# Recognizing the edge of THO complex subunit 6

A phenylalanine ends the target chain shown here, at one margin of a site built from β-strands and loops. The target is the THO complex subunit 6 homolog from Percomorphaceae, possibly just one domain of it, and the binder is a 65-residue helical miniprotein. Every structure and binding effect described here is computed, not measured.

Target sequence: TDSRVFQSCARPQYGKWISCLTTDSDWMLCGGGPSLSLWHLRSLSPTSIFPLTGCQRQTSFYQDMILAVGEGPSVAHCLLGGEVKAQIPCTPQSLNTLQLNTNSAEHRMLTVGGSSNHIDVFTNLSYRAFSLSF

Starting binder: GEEEIRELERKEADVTRKAEKEFEEILRAMGYSDDDIRANLEALRATLSKVLDEQFADKIEELEN

Predicted starting complex, target first:
Amino acid sequence: TDSRVFQSCARPQYGKWISCLTTDSDWMLCGGGPSLSLWHLRSLSPTSIFPLTGCQRQTSFYQDMILAVGEGPSVAHCLLGGEVKAQIPCTPQSLNTLQLNTNSAEHRMLTVGGSSNHIDVFTNLSYRAFSLSF
Amino acid sequence: GEEEIRELERKEADVTRKAEKEFEEILRAMGYSDDDIRANLEALRATLSKVLDEQFADKIEELEN
Repeated sequence: TDSRVFQSCARPQYGKWISCLTTDSDWMLCGGGPSLSLWHLRSLSPTSIFPLTGCQRQTSFYQDMILAVGEGPSVAHCLLGGEVKAQIPCTPQSLNTLQLNTNSAEHRMLTVGGSSNHIDVFTNLSYRAFSLSF
Repeated sequence: GEEEIRELERKEADVTRKAEKEFEEILRAMGYSDDDIRANLEALRATLSKVLDEQFADKIEELEN
């Protein structure tokens, strides 16, 4: 990824900062404040801005959607066109990571964690299957 | 002190092993294959490491002040 793309994503004059970056093919997700954005790398322009509040700390592409976690207690499910389809509640009050296993299409799991002694595990992205406490 | 920090690090390792065992047991009971369990365990380790690193870093800073 060239430096011009990073300069376009980090726009201090608008109060924009970067707290996470994720790429897939020609696309890049730029997370942080104040908003999550989707960028086309060859045009160096945003194609979508997602109306999420709070700093996003980690994002991931998933099929035709985007998953994001951050300062709130939920995993955001975003459509590529800019709509936030759902925000699924999690046990931690604030989240700092999500991990999506991509090795098996049939058995993909999402694990999320943050400001609690719990790791939430999703075997269906619409709801938490179980939580590990530690 | 330094001994308290070392004890916290030992507890982190123990917590990690217990969480990984429980995760594996739940997945096996749900019918996942060993290959799927191993792959998902990698994701769990990454999630758990990030969470624990932040918690223990906060705790260590608290002890040093």

The binder's first helix lies against the target's Phe130, Leu132 and terminal Phe134. Its second crosses Asn101, Gln99, Thr111, Ile119 and Thr97. All changes are to the binder, and all contact partners numbered 96 or higher belong to the target. Each mutant is built on the best design so far, initially the starting binder, and compared with it.

## 1. Positions 39 and 50

Changing alanine 39 to histidine and lysine 50 to glutamine leaves predicted binding about level with the starting design. Both lie in the second helix. His39 only grazes the target's Asn101 and Asn103, as alanine does, and Gln50 rests on Thr97, as lysine does. The lysine's charge therefore seems dispensable. Neither change is kept.

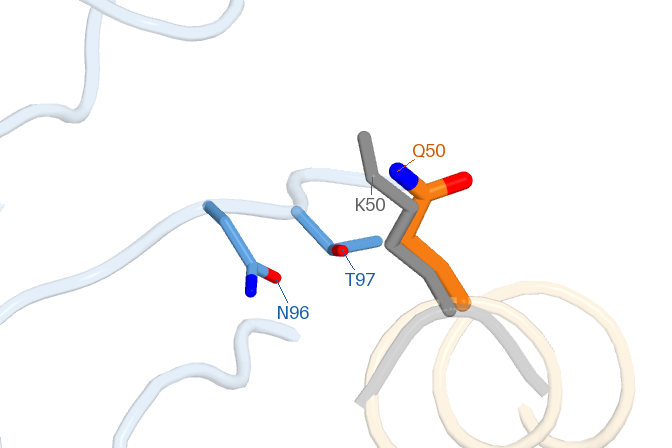
Lysine 50 to glutamine beside Asn96 and Thr97, with the old side chain gray, the new one orange and the target's residues blue. In every panel, a dashed line is a polar contact in that particular model; the discussion ignores those that don't recur across predictions.

## 2. Positions 22 and 40

The mutant with glutamate 22 to phenylalanine and asparagine 40 to lysine is predicted to have far lower affinity, with no reliable bound arrangement. In the starting binder, Glu22 in the first helix leans on Leu132, while Asn40 in the second hydrogen-bonds to Asn101 and touches Met109. A long, charged lysine may not reproduce that close fit, but either change could be responsible.

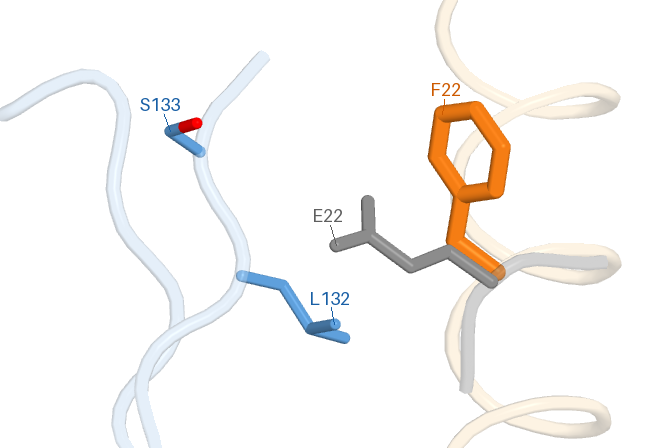
Glutamate 22 to phenylalanine, laid onto the earlier design's pose, near Leu132 and Ser133.

## 3. Positions 30 and 47

Our model suggests that methionine 30 to phenylalanine, together with threonine 47 to tyrosine, severely hinders recognition. No convincing complex emerges. The original Met30 covers Phe130, while Thr47 nestles among Thr97, Thr111, Val112 and Ile119 and hydrogen-bonds to Thr111. A tyrosine ring is plausibly too large for that enclosure, although the pairing leaves the cause open.

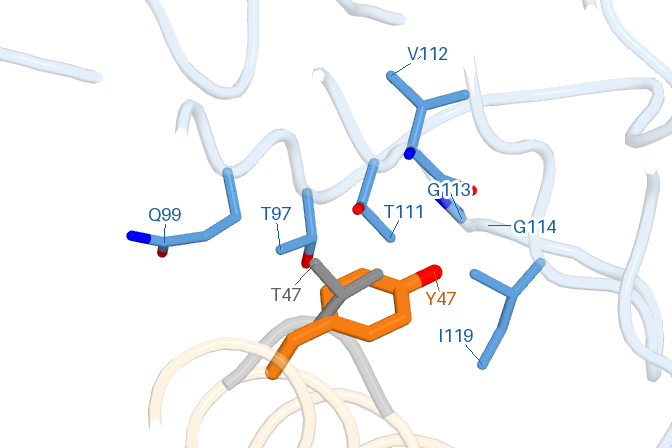
Threonine 47 to tyrosine among Thr97, Gln99, Thr111, Val112 and Ile119.

## 4. Position 19

Were the binder to take on alanine 19 to histidine, the expected result would be a large loss of binding. Ala19, in the first helix, only brushes Leu132, and the mutant cannot be placed with confidence. A residue with so little contact can still matter: its small size probably lets the helix approach the target, where an imidazole ring would intrude.

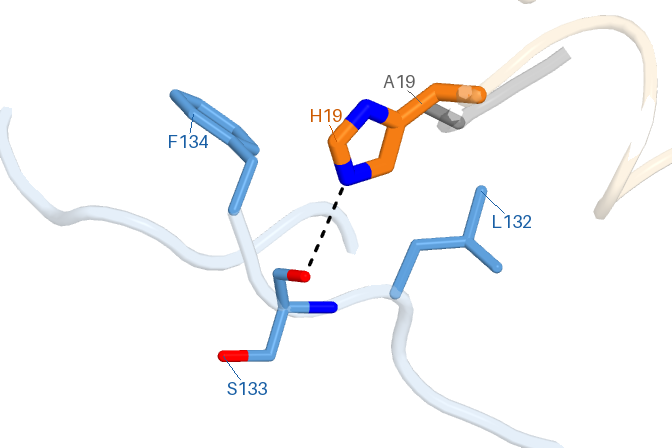
Alanine 19 to histidine beside Leu132, Ser133 and Phe134.

## 5. Positions 47 and 54

Combining threonine 47 to tyrosine with glutamate 54 to tyrosine puts predicted binding far below the starting design, without a dependable pose. The second change removes a carboxylate that hydrogen-bonds to Asn96. Tyr47 now features in two severe losses with different partners, which strengthens the suspicion of crowding without isolating it.

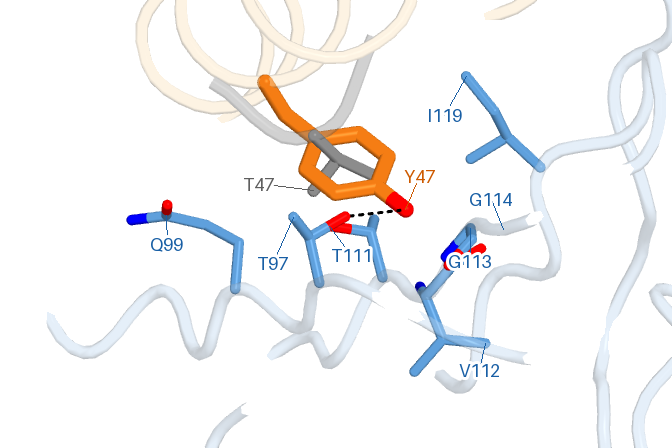
Threonine 47 to tyrosine against Thr97, Thr111, Val112, Gly113 and Ile119.

## 6. Positions 47 and 57

The mutant with threonine 47 to arginine and alanine 57 to proline is predicted to lower affinity sharply, and its placement is uncertain. Arginine brings length and charge to the snug site around Thr111 and Ile119. The binder's Ala57 has no lasting contact with the target, but proline there could disrupt the second helix. Either effect might suffice.

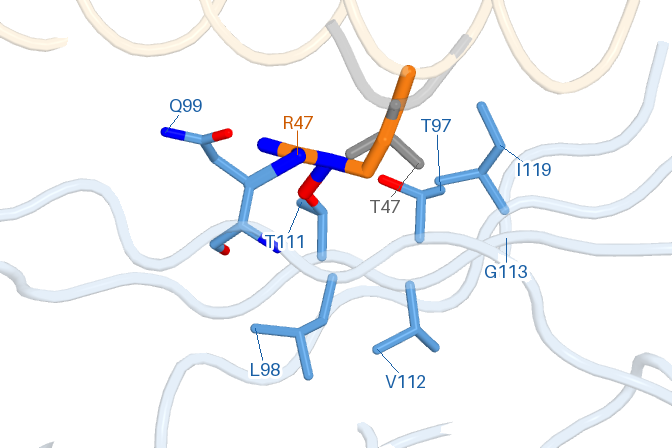
Threonine 47 to arginine near Thr97, Gln99, Thr111 and Ile119.

## 7. Positions 27 and 32

Our model suggests that leucine 27 to lysine with tyrosine 32 to aspartate hinders recognition. Leu27 lies against Met109 and Phe130, whereas lysine makes no steady contact. In the loop between the helices, Asp32 gains a hydrogen bond to His107 but gives up tyrosine's contact with Met109.

The first helix also rearranges its contacts. Met30 leaves Phe130, and Glu22 and Phe23 leave Leu132, while Val15 reaches Leu132, Glu22 reaches Phe130 and Lys18 bonds to the backbone of Ser133. The new hydrogen bonds apparently cannot repay the lost hydrophobic cover.

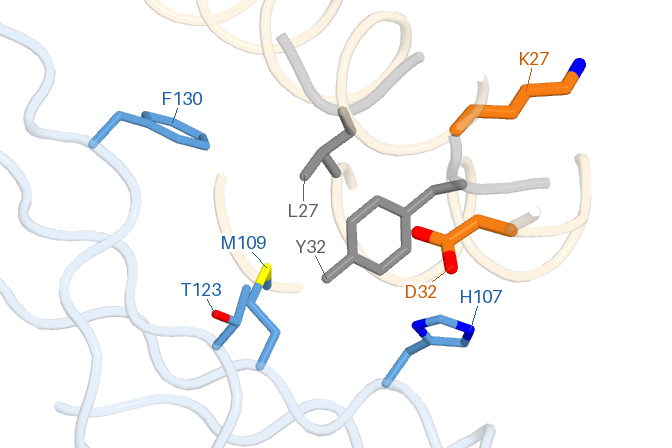
Leucine 27 to lysine and tyrosine 32 to aspartate near His107, Met109, Thr123 and Phe130.

## 8. Position 22

Were the binder to adopt glutamate 22 to leucine, the predicted result would be weaker binding. Both side chains rest on the target's Leu132, so the contacts do not explain the loss. A nonpolar neighbor does not automatically call for a nonpolar residue. The starting design remains the best so far.

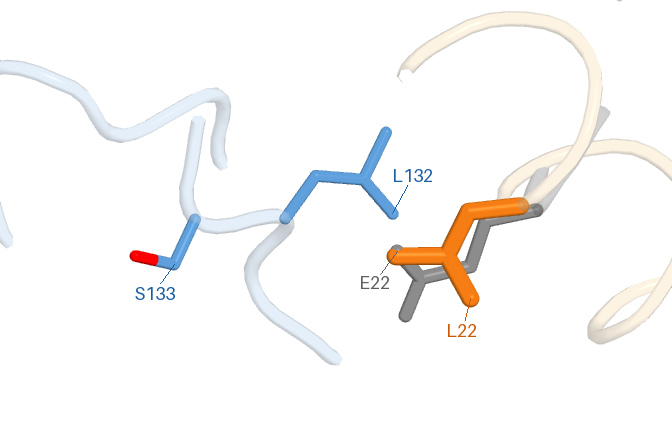
Glutamate 22 to leucine beside Leu132 and Ser133.

## 9. Position 39

Changing alanine 39 to serine places predicted binding above the starting design. Alanine barely reaches Asn101 and Asn103, whereas Ser39 hydrogen-bonds to Asn101 through both side chain and backbone. A small hydroxyl seems well matched to this amide, which the earlier histidine only grazed. Although the binder's Asp36 loses its hydrogen bond to His107, this mutant becomes the best design so far.

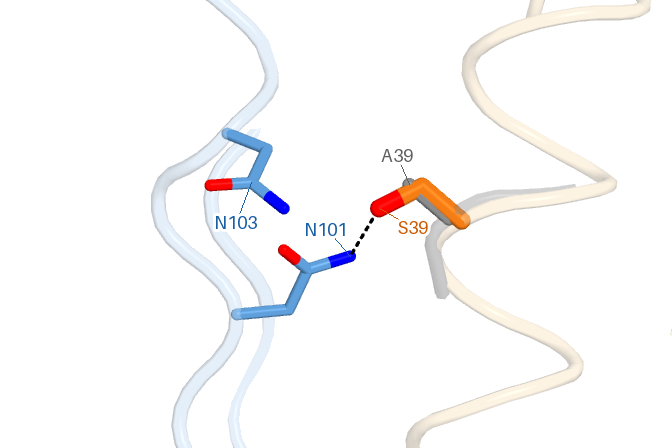
Alanine 39 to serine beside Asn101 and Asn103.

## 10. Positions 48 and 54

The mutant with leucine 48 to tyrosine and glutamate 54 to asparagine is predicted to have lower affinity. Tyr48 keeps leucine's partners, Ile119 and Phe134. Asn54 still hydrogen-bonds to Asn96 but no longer packs against it, and Ala43 gains contact with Asn101. The bulkier ring or the shorter, uncharged residue at 54 could account for the decline.

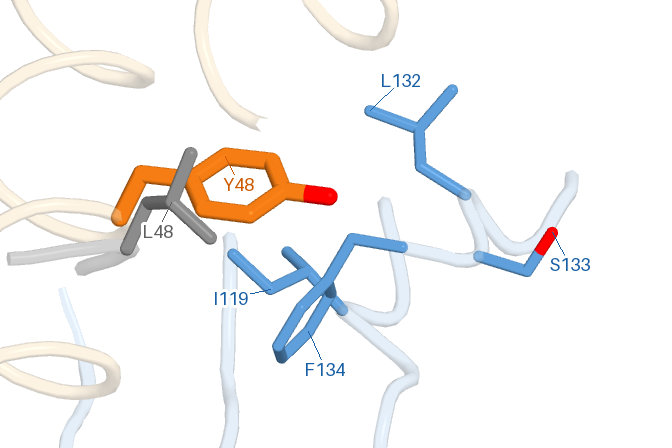
Leucine 48 to tyrosine near Ile119, Leu132 and Phe134.

## 11. Positions 23 and 43

Our model suggests that phenylalanine 23 to glutamine with alanine 43 to glutamate greatly hinders recognition, leaving no trustworthy pose. Phe23 spans a hydrophobic patch of Met109, Val121, Phe130 and Leu132, which a polar amide would cover poorly. Glu43 meanwhile puts a charge where alanine sits near Gln99, Asn101 and Thr111. Both are plausible liabilities.

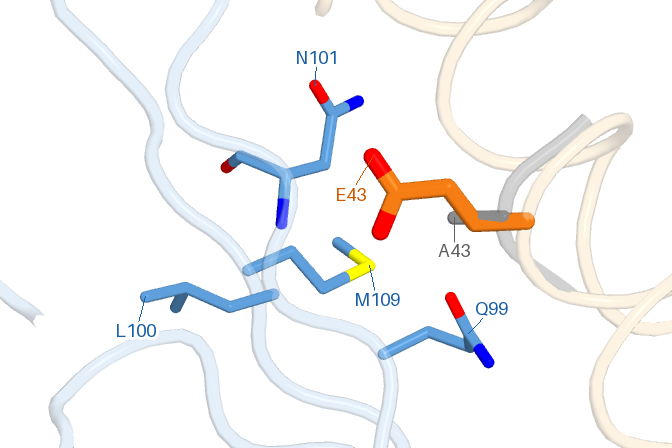
Alanine 43 to glutamate, laid onto the earlier design's pose, near Gln99, Asn101 and Met109.

## 12. Position 44

Were the binder to take on leucine 44 to lysine, the expected result would be a severe loss of binding. Leu44 reaches from the second helix to Leu132, and the mutant has no well-defined bound position. The likely cost is moving a charged amine out of water into nonpolar surroundings.

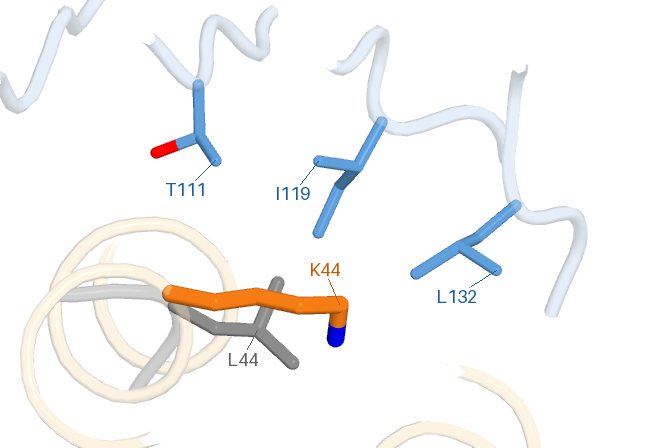
Leucine 44 to lysine near Thr111, Ile119 and Leu132.

## 13. Position 22

Changing glutamate 22 to isoleucine puts predicted binding below the best design so far. Ile22 scarcely reaches Leu132. Farther away, the binder's Asp36 loses a hydrogen bond to Ser104, and Val51 loses contact with Phe134. Since leucine also does worse despite keeping its contact, this position may benefit from glutamate's combination of a flexible stem and a water-friendly tip.

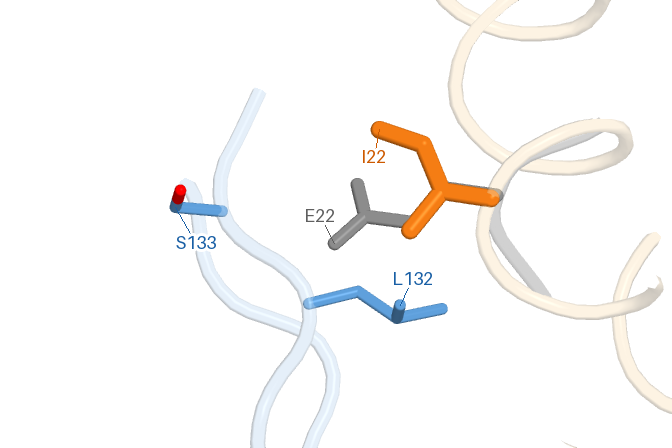
Glutamate 22 to isoleucine beside Leu132 and Ser133.

## 14. Position 52

The leucine 52 to phenylalanine mutant is predicted to be affinity-lowering. Either side chain contacts Phe134, but with the ring in place the binder's Gln55 loses a hydrogen bond to Asn117. Pairing two aromatic rings brings no evident reward, perhaps because the larger residue disturbs this part of the second helix. Ser39 remains the only change retained.

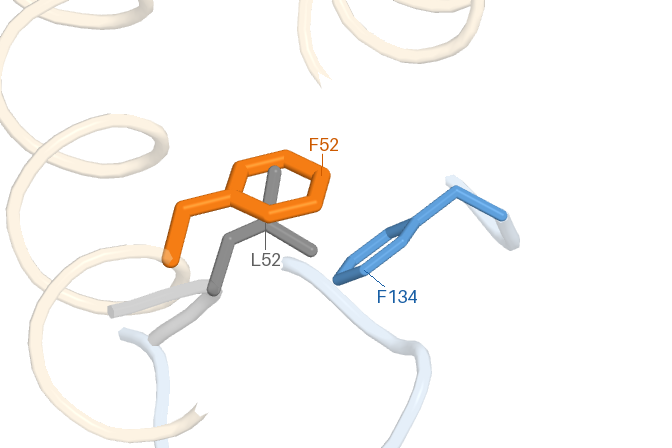
Leucine 52 to phenylalanine beside Phe134.

## 15. Positions 46 and 47

Our model suggests that alanine 46 to isoleucine with threonine 47 to valine enhances recognition. Ile46 keeps alanine's contact with Gln99 and offers more nonpolar surface. Val47 gives up the hydrogen bond to Thr111 but retains all four of threonine's packing partners and adds Gln99.

Valine is nearly threonine's shape, with a methyl in place of the hydroxyl. Set beside the tyrosine and arginine mutants, this suggests that compact shape matters more here than the hydrogen bond. The two changes share the credit, and both are carried forward.

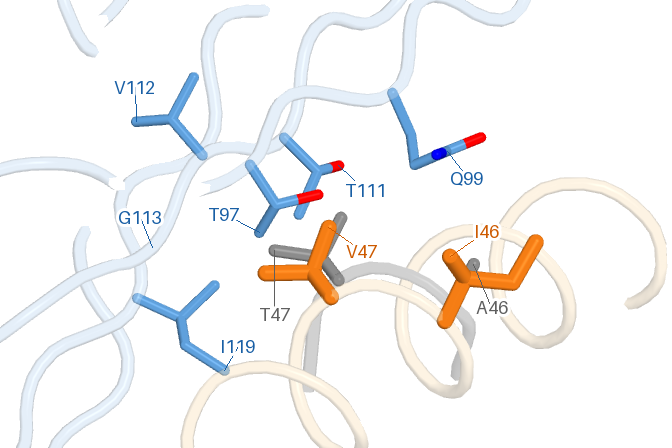
Alanine 46 to isoleucine and threonine 47 to valine against Thr97, Gln99, Thr111 and Ile119.

## 16. Position 51

Were the binder to adopt valine 51 to methionine, the predicted result would be little change in binding. Met51 keeps valine's contacts with Gly113, Gly114 and Phe134 and extends to Ile119. Elsewhere, Phe23 leaves Met109, Asp36 leaves His107, and Ser39 loses a hydrogen bond to Asn103. Gain and losses may cancel, and valine stays.

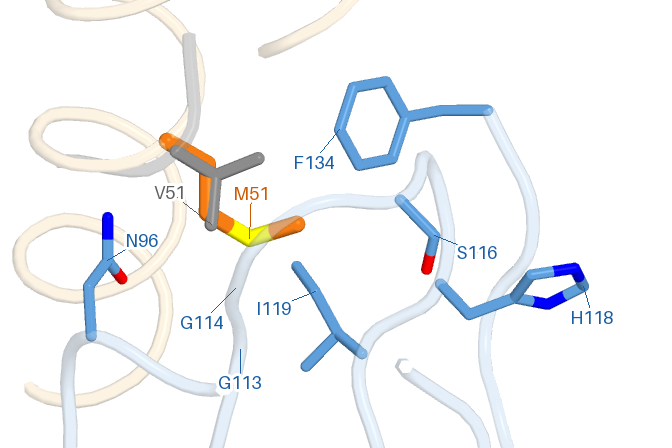
Valine 51 to methionine near Gly113, Gly114, Ile119 and Phe134.

## 17. Positions 15 and 55

Changing valine 15 to isoleucine and glutamine 55 to leucine places predicted binding above the best design so far. Ile15 maintains the first helix's contact with Phe134, and Leu55 trades glutamine's hydrogen bond to Asn117 for contact with the same ring. The binder also gains hydrogen bonds from the Lys50 backbone to Asn96 and from Glu54 to Ser115. Fuller enclosure of the terminal phenylalanine is a reasonable explanation, though neither change is tested alone. Both are kept.

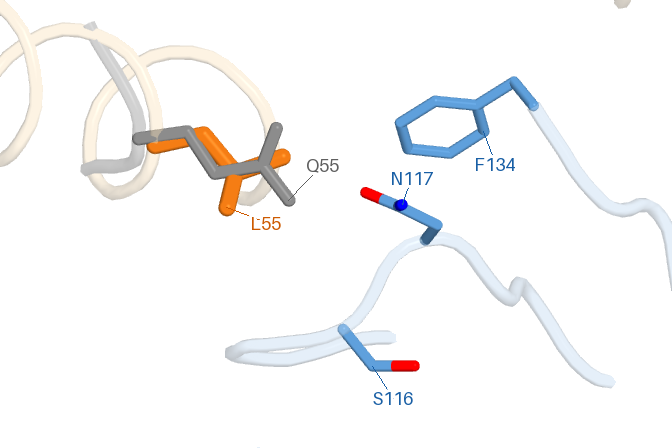
Glutamine 55 to leucine near Ser116, Asn117 and Phe134.

## 18. Position 43

The alanine 43 to asparagine mutant is predicted to be affinity-enhancing, and the change is kept. Asn43 rests on Gln99, as alanine does, while Ser39 loses its backbone hydrogen bond to Asn101. These contacts do not account for the gain, although a neutral amide is a chemically reasonable neighbor for the target's glutamine.

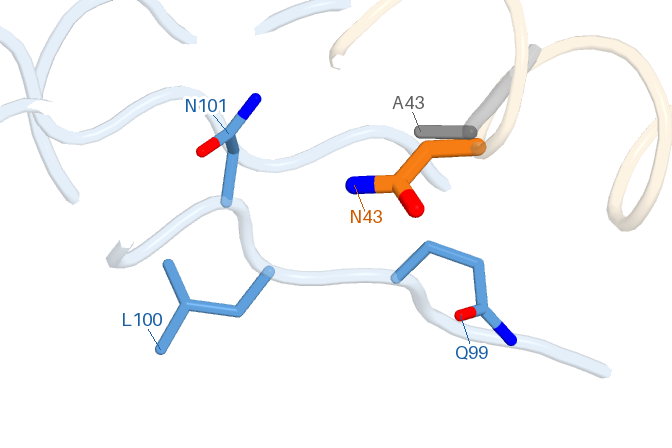
Alanine 43 to asparagine beside Gln99, Leu100 and Asn101.

## What the target asks of a binder

The best design overall carries Ile15, Ser39, Asn43, Ile46, Val47 and Leu55. It is predicted to bind far better than the starting design, with a confidently modelled interface.

Final binder: GEEEIRELERKEADITRKAEKEFEEILRAMGYSDDDIRSNLENLRIVLSKVLDELFADKIEELEN

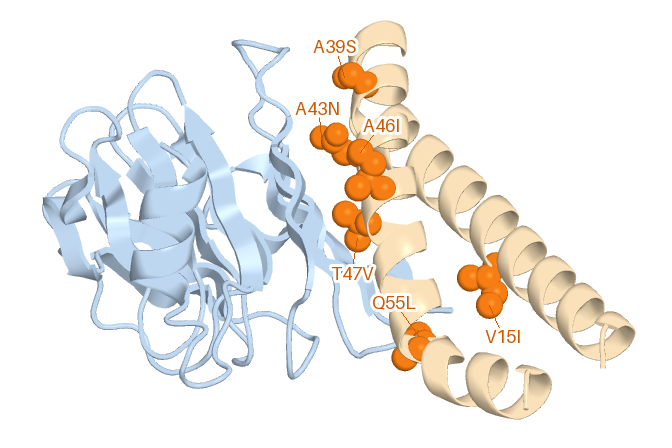
The final complex, with the target pale blue, the binder pale orange and the side chains that differ from the start as orange spheres.

The predictions favor hydrophobic cover for the target's Met109, Ile119, Val121, Phe130 and Leu132, supplied by the binder's Phe23, Ile26, Leu27, Met30, Tyr32, Leu44 and Leu48. Around Phe134 they favor aliphatic side chains at 15, 51, 52 and 55. Over Thr111 and Gln99, the preferred combination is a compact valine at 47 with isoleucine at 46.

Polar parts of the site are best served, in these models, by polar partners. Ser39 and Asn40 hydrogen-bond to Asn101, and Asn43 meets Gln99. The binder's Glu54 bonds to Asn96 and Ser115 and forms a salt bridge with the target's Arg57.

The predictions argue against histidine in place of the small Ala19, lysine at 44, phenylalanine at 52, and leucine or isoleucine in place of Glu22. On the weaker evidence of paired changes, they also discourage large side chains at 47 and polar or charged ones at 23, 27 and 32.